# A helical minibinder against ribosomal protein eL31

We start with a 71-residue minibinder that lays two helices against strands and loops of its target, large ribosomal subunit protein eL31 from Encephalitozoon cuniculi.

Target sequence: MWSKIEENQTVEMTVNLRRICSRLPWTKKASKVVRMLKREIQKHFREEIGVVVTNDLNNFLYSRGIKKIPNKVRVRVTKETSLKNAEENVLKTDLVVVGSFKNLKEVIVDQ

Starting design: DRAIRREFRRFMRKVRRNFRSFMRAVREILRLADEDSPGEARELIRAHFRVFMRLVRRDFERFIERVLAQQ

Co-folded model of the target and the binder:
């Protein structure tokens, strides 16, 4: 399913990490999970701009070491202007801590 | 008339969102500014302001288009 994200708009969504990493050997899943997440976010919004993963999200993705990745993650994605180059946008992606992924839908948080 | 006001509120919501983002950029640029390069910070802030104004113009044109489409 494709969603459009406008400049400076924030969208909250759940990413199935098991699904997007399913074709990777188990020995490489943790090392490539960030790249696969970035690619999934670009594909989801049909944007070719860079994805910036925050420290909190990065730490969560590696929280189980190099051999095990979380099955799912809830993220908050904002299409914002690059600080150093105002003509470029980035998809800033931050961790949303949730107790359960049940019935969590994509929502626009900051319109 | 009611539709026009609704579309204008939609437009203003986008302006406010984009202005907040511009102000966040300004604050961060100033926080990171080196005392030795005040001209660099000034030019970067001006660049972000130009982007903000471009978005305002675009969103205003979209407002006009949406209002005219309802006739």
């Amino acid at each position: 399913m494709w969603s459009k994200i406008e400049e400076n708009q924030t969208v909250e969504m759940t990413v199935n990490l098991r699904r997007i990493c399913s074709r990777l050997p188990w020995t490489k899943k943790a090392s490539k999970v960030v790249r696969m997440l970035k690619r999934e976010i670009q594909k989801h919004f049909r944007e070719e701009i860079g994805v910036v993963v925050t420290n909190d999200l990065n730490n969560f993705l590696y929280s189980r070491g190099i051999k095990k990745i979380p099955n799912k993650v809830r993220v908050r994605v904002t299409k914002e202007t690059s600080l150093k180059n105002a003509e470029e946008n980035v998809l800033k992606t931050d961790l949303v801590v949730v107790g359960s992924f049940k019935n969590l839908k994509e929502v626009i948080v900051d319109q | 008339d009611r539709a026009i006001r609704r579309e204008f509120r939609r437009f203003m919501r986008k302006v406010r969102r984009n202005f907040r983002s511009f102000m966040r950029a300004v604050r961060e640029i100033l926080r990171l500014a080196d005392e030795d390069s005040p001209g660099e910070a000034r030019e970067l802030i001006r660049a972000h302001f130009r982007v903000f104004m471009r978005l305002v113009r675009r969103d205003f044109e979209r407002f006009i288009e949406r209002v005219l489409a309802q006739q």

The structures here are modeled, so take every effect on binding as a prediction, not a measurement.

On the binder's first helix, Lys14 and Arg17 form salt bridges with target Glu6, Asn18 and Ser21 hydrogen-bond to target Asn8, and Glu28 and Ile29 rest against target Leu83. On the second, His48 nestles against the target's Thr81, Leu83 and Ala86, while Arg54 and Arg58 pair with target Glu87 and Glu7. We build each mutant from the best design so far, the baseline.

## Around target Asn8 and along the first helix

We begin with valine in place of Ile4, alanine in place of Ser21 and proline in place of Glu35. Predicted affinity is retained, and the baseline stays. Binder residue 21 gives up its hydrogen bond to target Asn8 but still lies against it. The other two positions make no lasting contact.

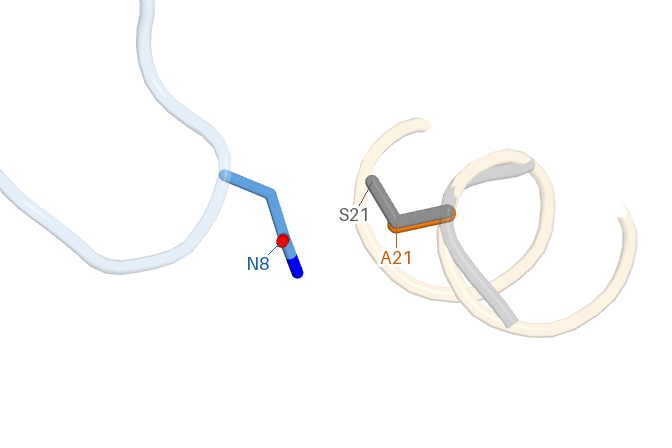
Alanine in place of Ser21 beside target Asn8, with the old side chain gray, the new one orange and the target blue. Here and below, any dashes link polar atoms that lie close in one sampled model; the text goes by what most predictions agree on, which may be fewer bonds.

Now take lysine in place of Arg17, leucine in place of Ser21 and valine in place of Glu28. With these mutations, modeled binding strength is essentially undisturbed, and we keep the baseline. Lys17 leaves target Glu6 to hydrogen-bond with target Asn8 and Thr10, while Leu21 and Val28 keep their packing partners. Salt bridges to target Glu7 and Glu87 also disappear, but binder Arg24 finds target Glu80, which may help compensate.

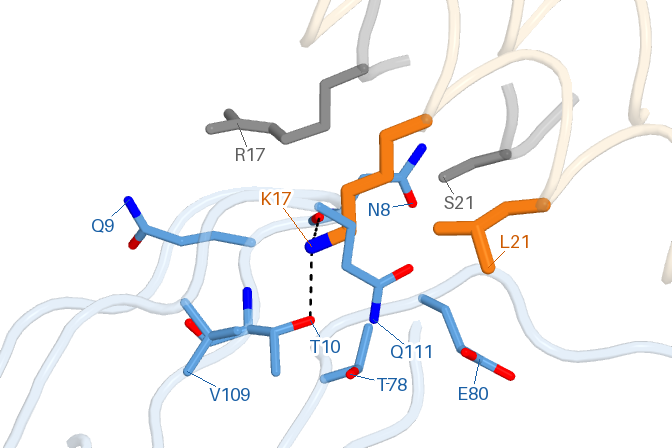
Lysine in place of Arg17 and leucine in place of Ser21, with target residues including Asn8, Thr10 and Gln111.

Next is isoleucine in place of Leu30. The predicted change in binding is negligible, so the baseline holds. Neither of these similar hydrophobic side chains engages the target from this spot on the first helix.

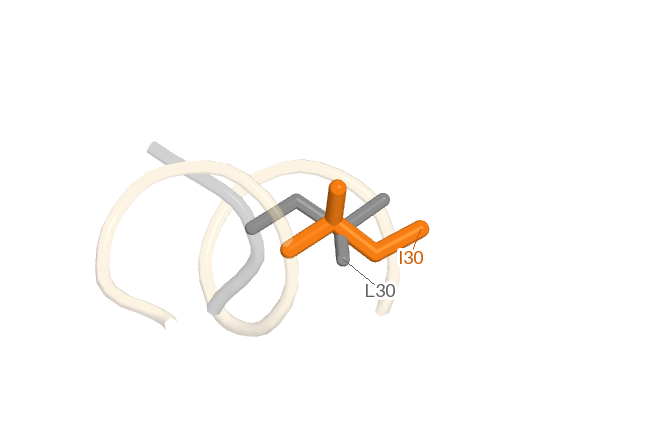
Isoleucine in place of Leu30, with no target residue close enough to draw.

## The target strand at Glu80 and Thr81

Applied to this binder, lysine in place of Ala25 with tyrosine in place of Pro38 is predicted to benefit binding, and this becomes our baseline. Ala25 only grazes target Leu83. The longer, positive lysine forms a salt bridge with target Glu80 and a hydrogen bond to the backbone of target Thr81. Binder His48 also gains hydrogen bonds, to target Thr81 and Ser82. Tyr38, on the second helix, has no steady partner, so lysine is the likelier cause, though we never see it added alone.

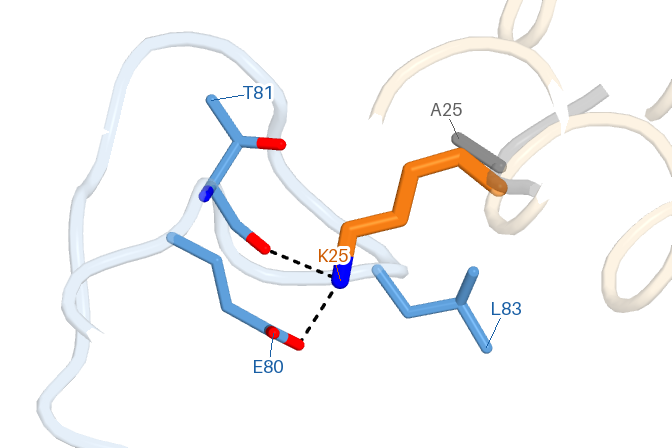
Lysine in place of Ala25, with target Glu80, Thr81 and Leu83.

## The two ends of the target chain

Consider histidine in place of Asn18 and arginine in place of Gly39. The predicted outcome is no real change in affinity, and neither is carried forward. Histidine preserves the hydrogen bond to target Asn8, and residue 39 stays off the interface. Binder Arg17 loses target Glu6 while binder Arg13 picks up target Gln111, perhaps an even trade.

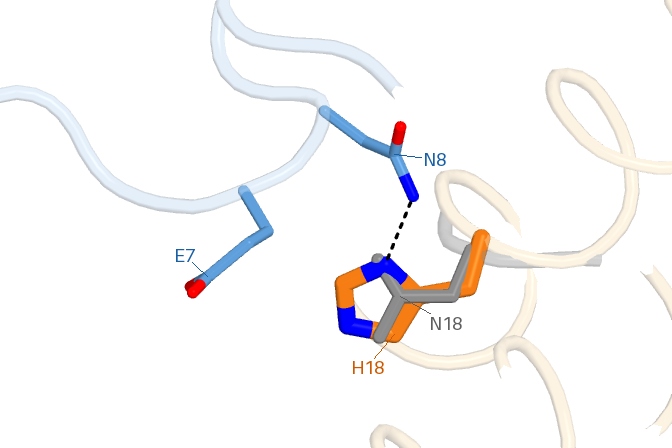
Histidine in place of Asn18, with target Glu7 and Asn8.

The next mutant has threonine in place of both Arg17 and Arg24, and asparagine in place of Arg58. Against the target, it is predicted to perform worse than the baseline, so we drop it. These arginines reach target Glu6, Gln111 and Glu7, respectively, and their replacements lose those links. Short, neutral side chains probably lack the reach and charge this largely acidic surface favors, though we cannot apportion the loss.

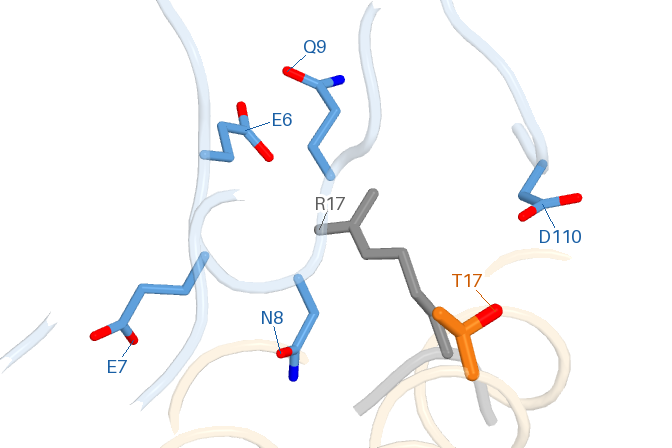
Threonine in place of Arg17, with target Glu6, Glu7, Asn8, Gln9 and Asp110.

What about alanine in place of Ser21 on its own? Predicted affinity improves slightly, and Ala21 joins the baseline. Again the hydrogen bond to target Asn8 goes and the packing remains, suggesting that the hydroxyl is dispensable. This mutation brings no gain in our first mutant, so its small benefit may depend on context.

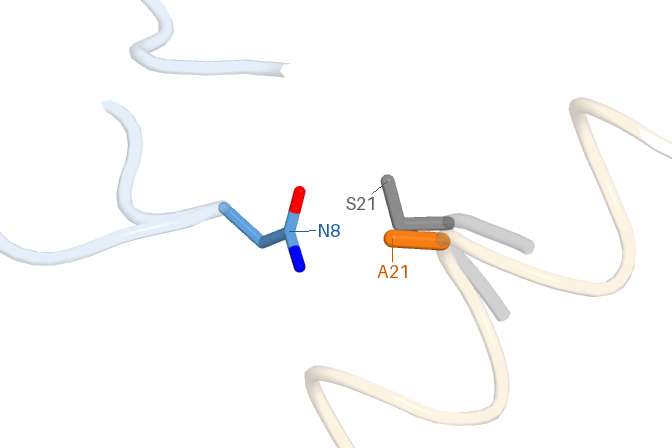
Alanine in place of Ser21, next to target Asn8.

## The binder's loop and second helix

Now we put proline in place of Glu35, methionine in place of Arg42 and glutamate in place of Arg62. With these mutations, the modeled interaction is reinforced, and all three enter the baseline. Residue 35 is in the loop and the others are on the second helix. None has a steady target partner before or after, so the contacts do not explain the gain.

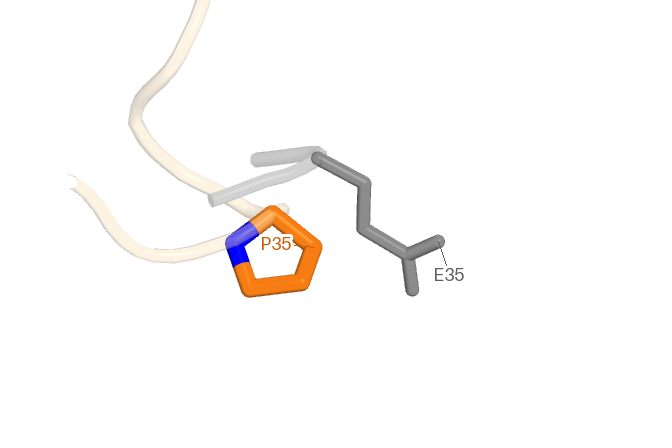
Proline in place of Glu35, with no target residue near enough to show.

Then come leucine in place of Arg17, arginine in place of Ala47 and valine in place of His48. The predicted change in binding is a large decrease, and the baseline stands. This mutant cannot be placed reliably on the target, so we can reason only from the old contacts. Leucine cannot reproduce Arg17's salt bridge to target Glu6, and valine's side chain cannot make His48's hydrogen bonds to target Thr81 and Leu83. Arginine also adds bulk where Ala47 skims target Ala86. Any of these could contribute.

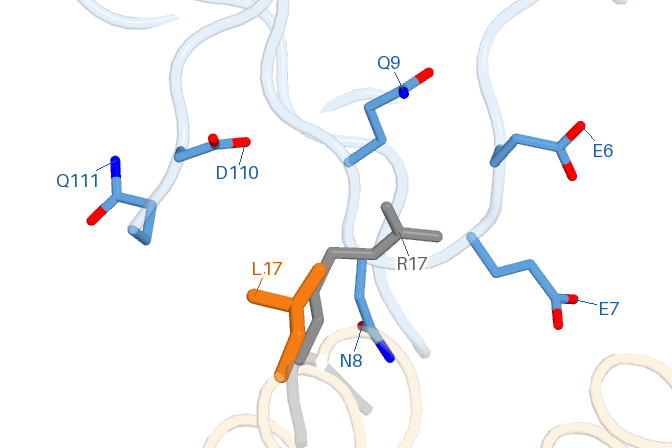
Leucine in place of Arg17, with target residues including Glu6, Glu7, Asn8 and Gln9.

Applied together, histidine in place of Asn18, glycine in place of Asp34 and alanine in place of Val51 are predicted to be slightly beneficial, giving a new baseline. His18 keeps the hydrogen bond to target Asn8 and now leans on target Glu7. Ala51 largely withdraws from target Ala86, and loop residue 34 has no steady contact. The histidine's packing may help, but its earlier appearance in a neutral mutant leaves the credit unsettled.

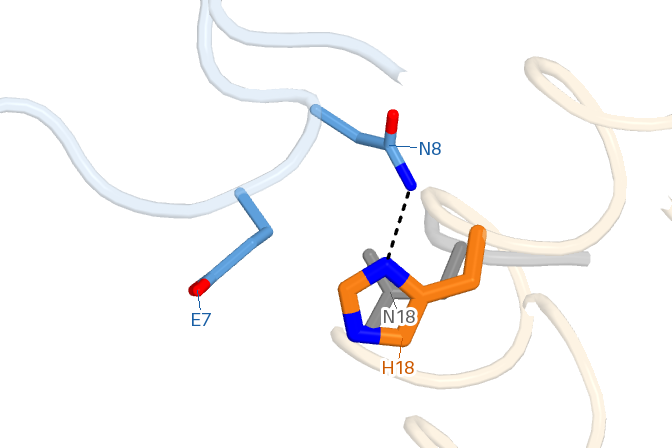
Histidine in place of Asn18, beside target Glu7 and Asn8.

## The target's Leu83 loop and its surroundings

Next we have serine in place of Arg20, methionine in place of Glu28 and histidine in place of Arg54. The predicted outcome is a loss of affinity, so we keep the baseline. Methionine rests on target Leu83, as glutamate does. But Ser20 loses the hydrogen bond to the backbone of target Gln111, and His54 loses the salt bridge to target Glu87. The missing arginines seem the likelier explanation.

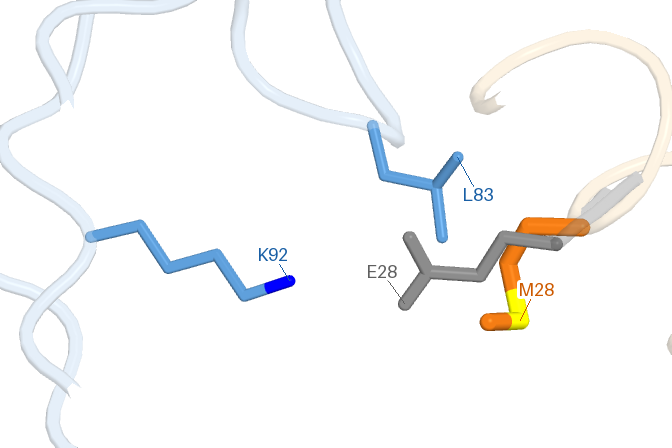
Methionine in place of Glu28, with target Leu83 and Lys92.

Try glutamate in place of Arg20, tyrosine in place of Lys25 and valine in place of Leu32. This mutant is expected to bind worse than the baseline and is set aside. Tyrosine keeps contact with target Thr81 and Leu83, and even hydrogen-bonds to target Asn8, but has no charge to pair with target Glu80. Glu20 lets go of target Gln111, Val32 falls short of target Leu83, and binder His48 loses its hydrogen bond to target Thr81. Losing positive charge plausibly contributes.

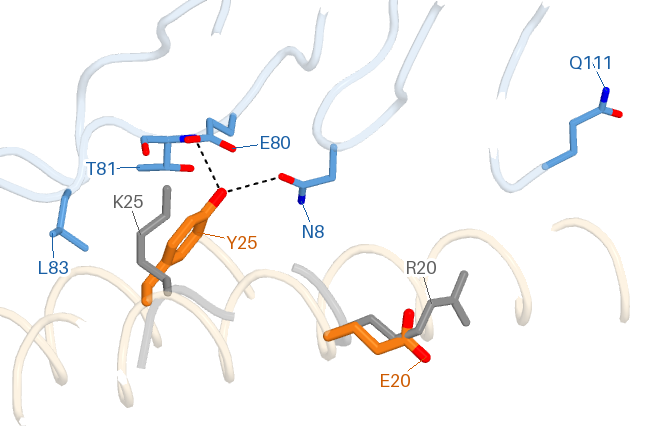
Tyrosine in place of Lys25 and glutamate in place of Arg20, with target Asn8, Glu80, Thr81, Leu83 and Gln111.

Now pair valine in place of Leu32 with valine in place of Ala51. Computed affinity is retained, and the baseline stays. Val51 settles against target Thr81 and Ala86, while binder Arg17 loses its bridge to target Glu6. Leu32's faint contact with target Leu83 looks expendable, which points toward positions 20 and 25 for the previous loss.

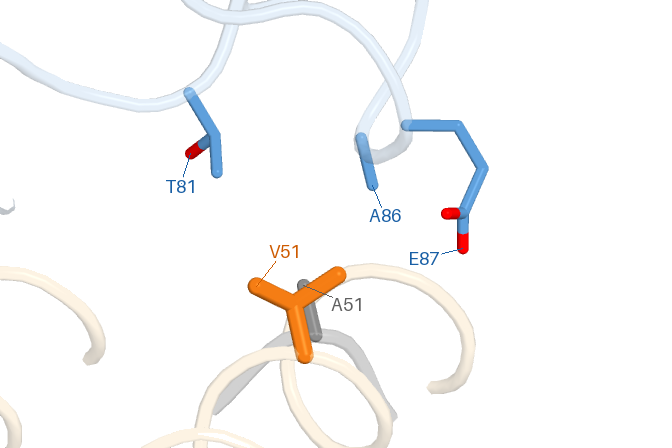
Valine in place of Ala51, with target Thr81, Ala86 and Glu87.

Take glycine in place of both Ser37 and Arg57, again with valine in place of Ala51. With these mutations, predicted binding is about undisturbed, and the baseline is unchanged. Positions 37 and 57 have no lasting target contact either way. Val51 again meets target Thr81 and Ala86, while binder Lys25 and His48 shed some packing, so extra bulk here seems to bring no net benefit.

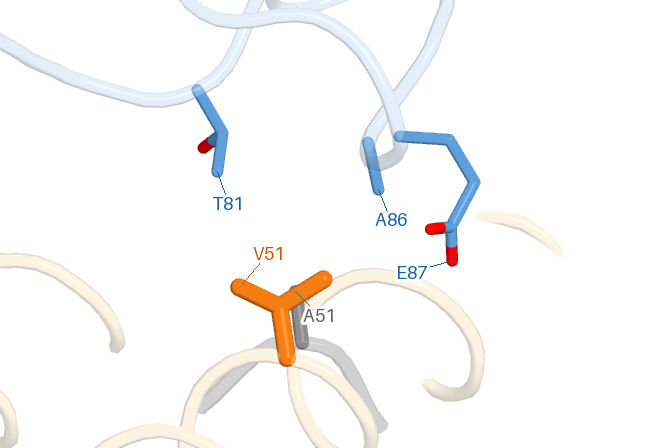
Valine in place of Ala51, near target Thr81, Ala86 and Glu87.

## The whole interface

The best design overall is our current baseline, predicted to bind far better than the start. It carries His18, Ala21, Lys25, Gly34, Pro35, Tyr38, Met42, Ala51 and Glu62.

Final design: DRAIRREFRRFMRKVRRHFRAFMRKVREILRLAGPDSYGEAMELIRAHFRAFMRLVRRDFEEFIERVLAQQ

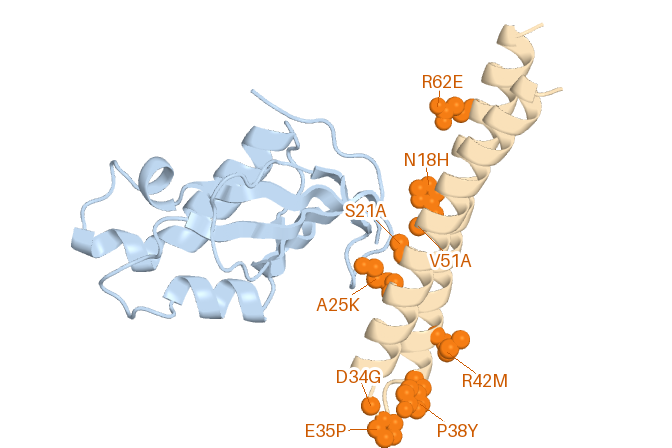
The final complex, with the target pale blue, the binder pale orange and side chains that differ from the start as orange spheres.

So what does this target want? The predictions favor long, positive side chains facing its glutamates: binder Arg17 at target Glu6, Arg58 at target Glu7, Lys25 at target Glu80 and Arg54 at target Glu87. Binder Arg20 and Arg24 add hydrogen bonds to target Gln111.

Along the target's Leu83 loop, the favored design uses His48 both to pack and to hydrogen-bond, with further packing from binder Glu28, Ile29 and Leu44. Beside target Asn8, binder position 18 accepts asparagine or histidine as a hydrogen-bond partner, and position 21 can gain slightly from alanine. Position 51 tolerates alanine or valine.

Most of this evidence comes from grouped mutations, and some salt bridges are lost without a predicted penalty when other contacts form. With that caution, the predictions argue against trading several interface arginines or lysines for neutral or acidic residues, and most strongly against making positions 17 and 48 hydrophobic while adding a bulky charge at 47.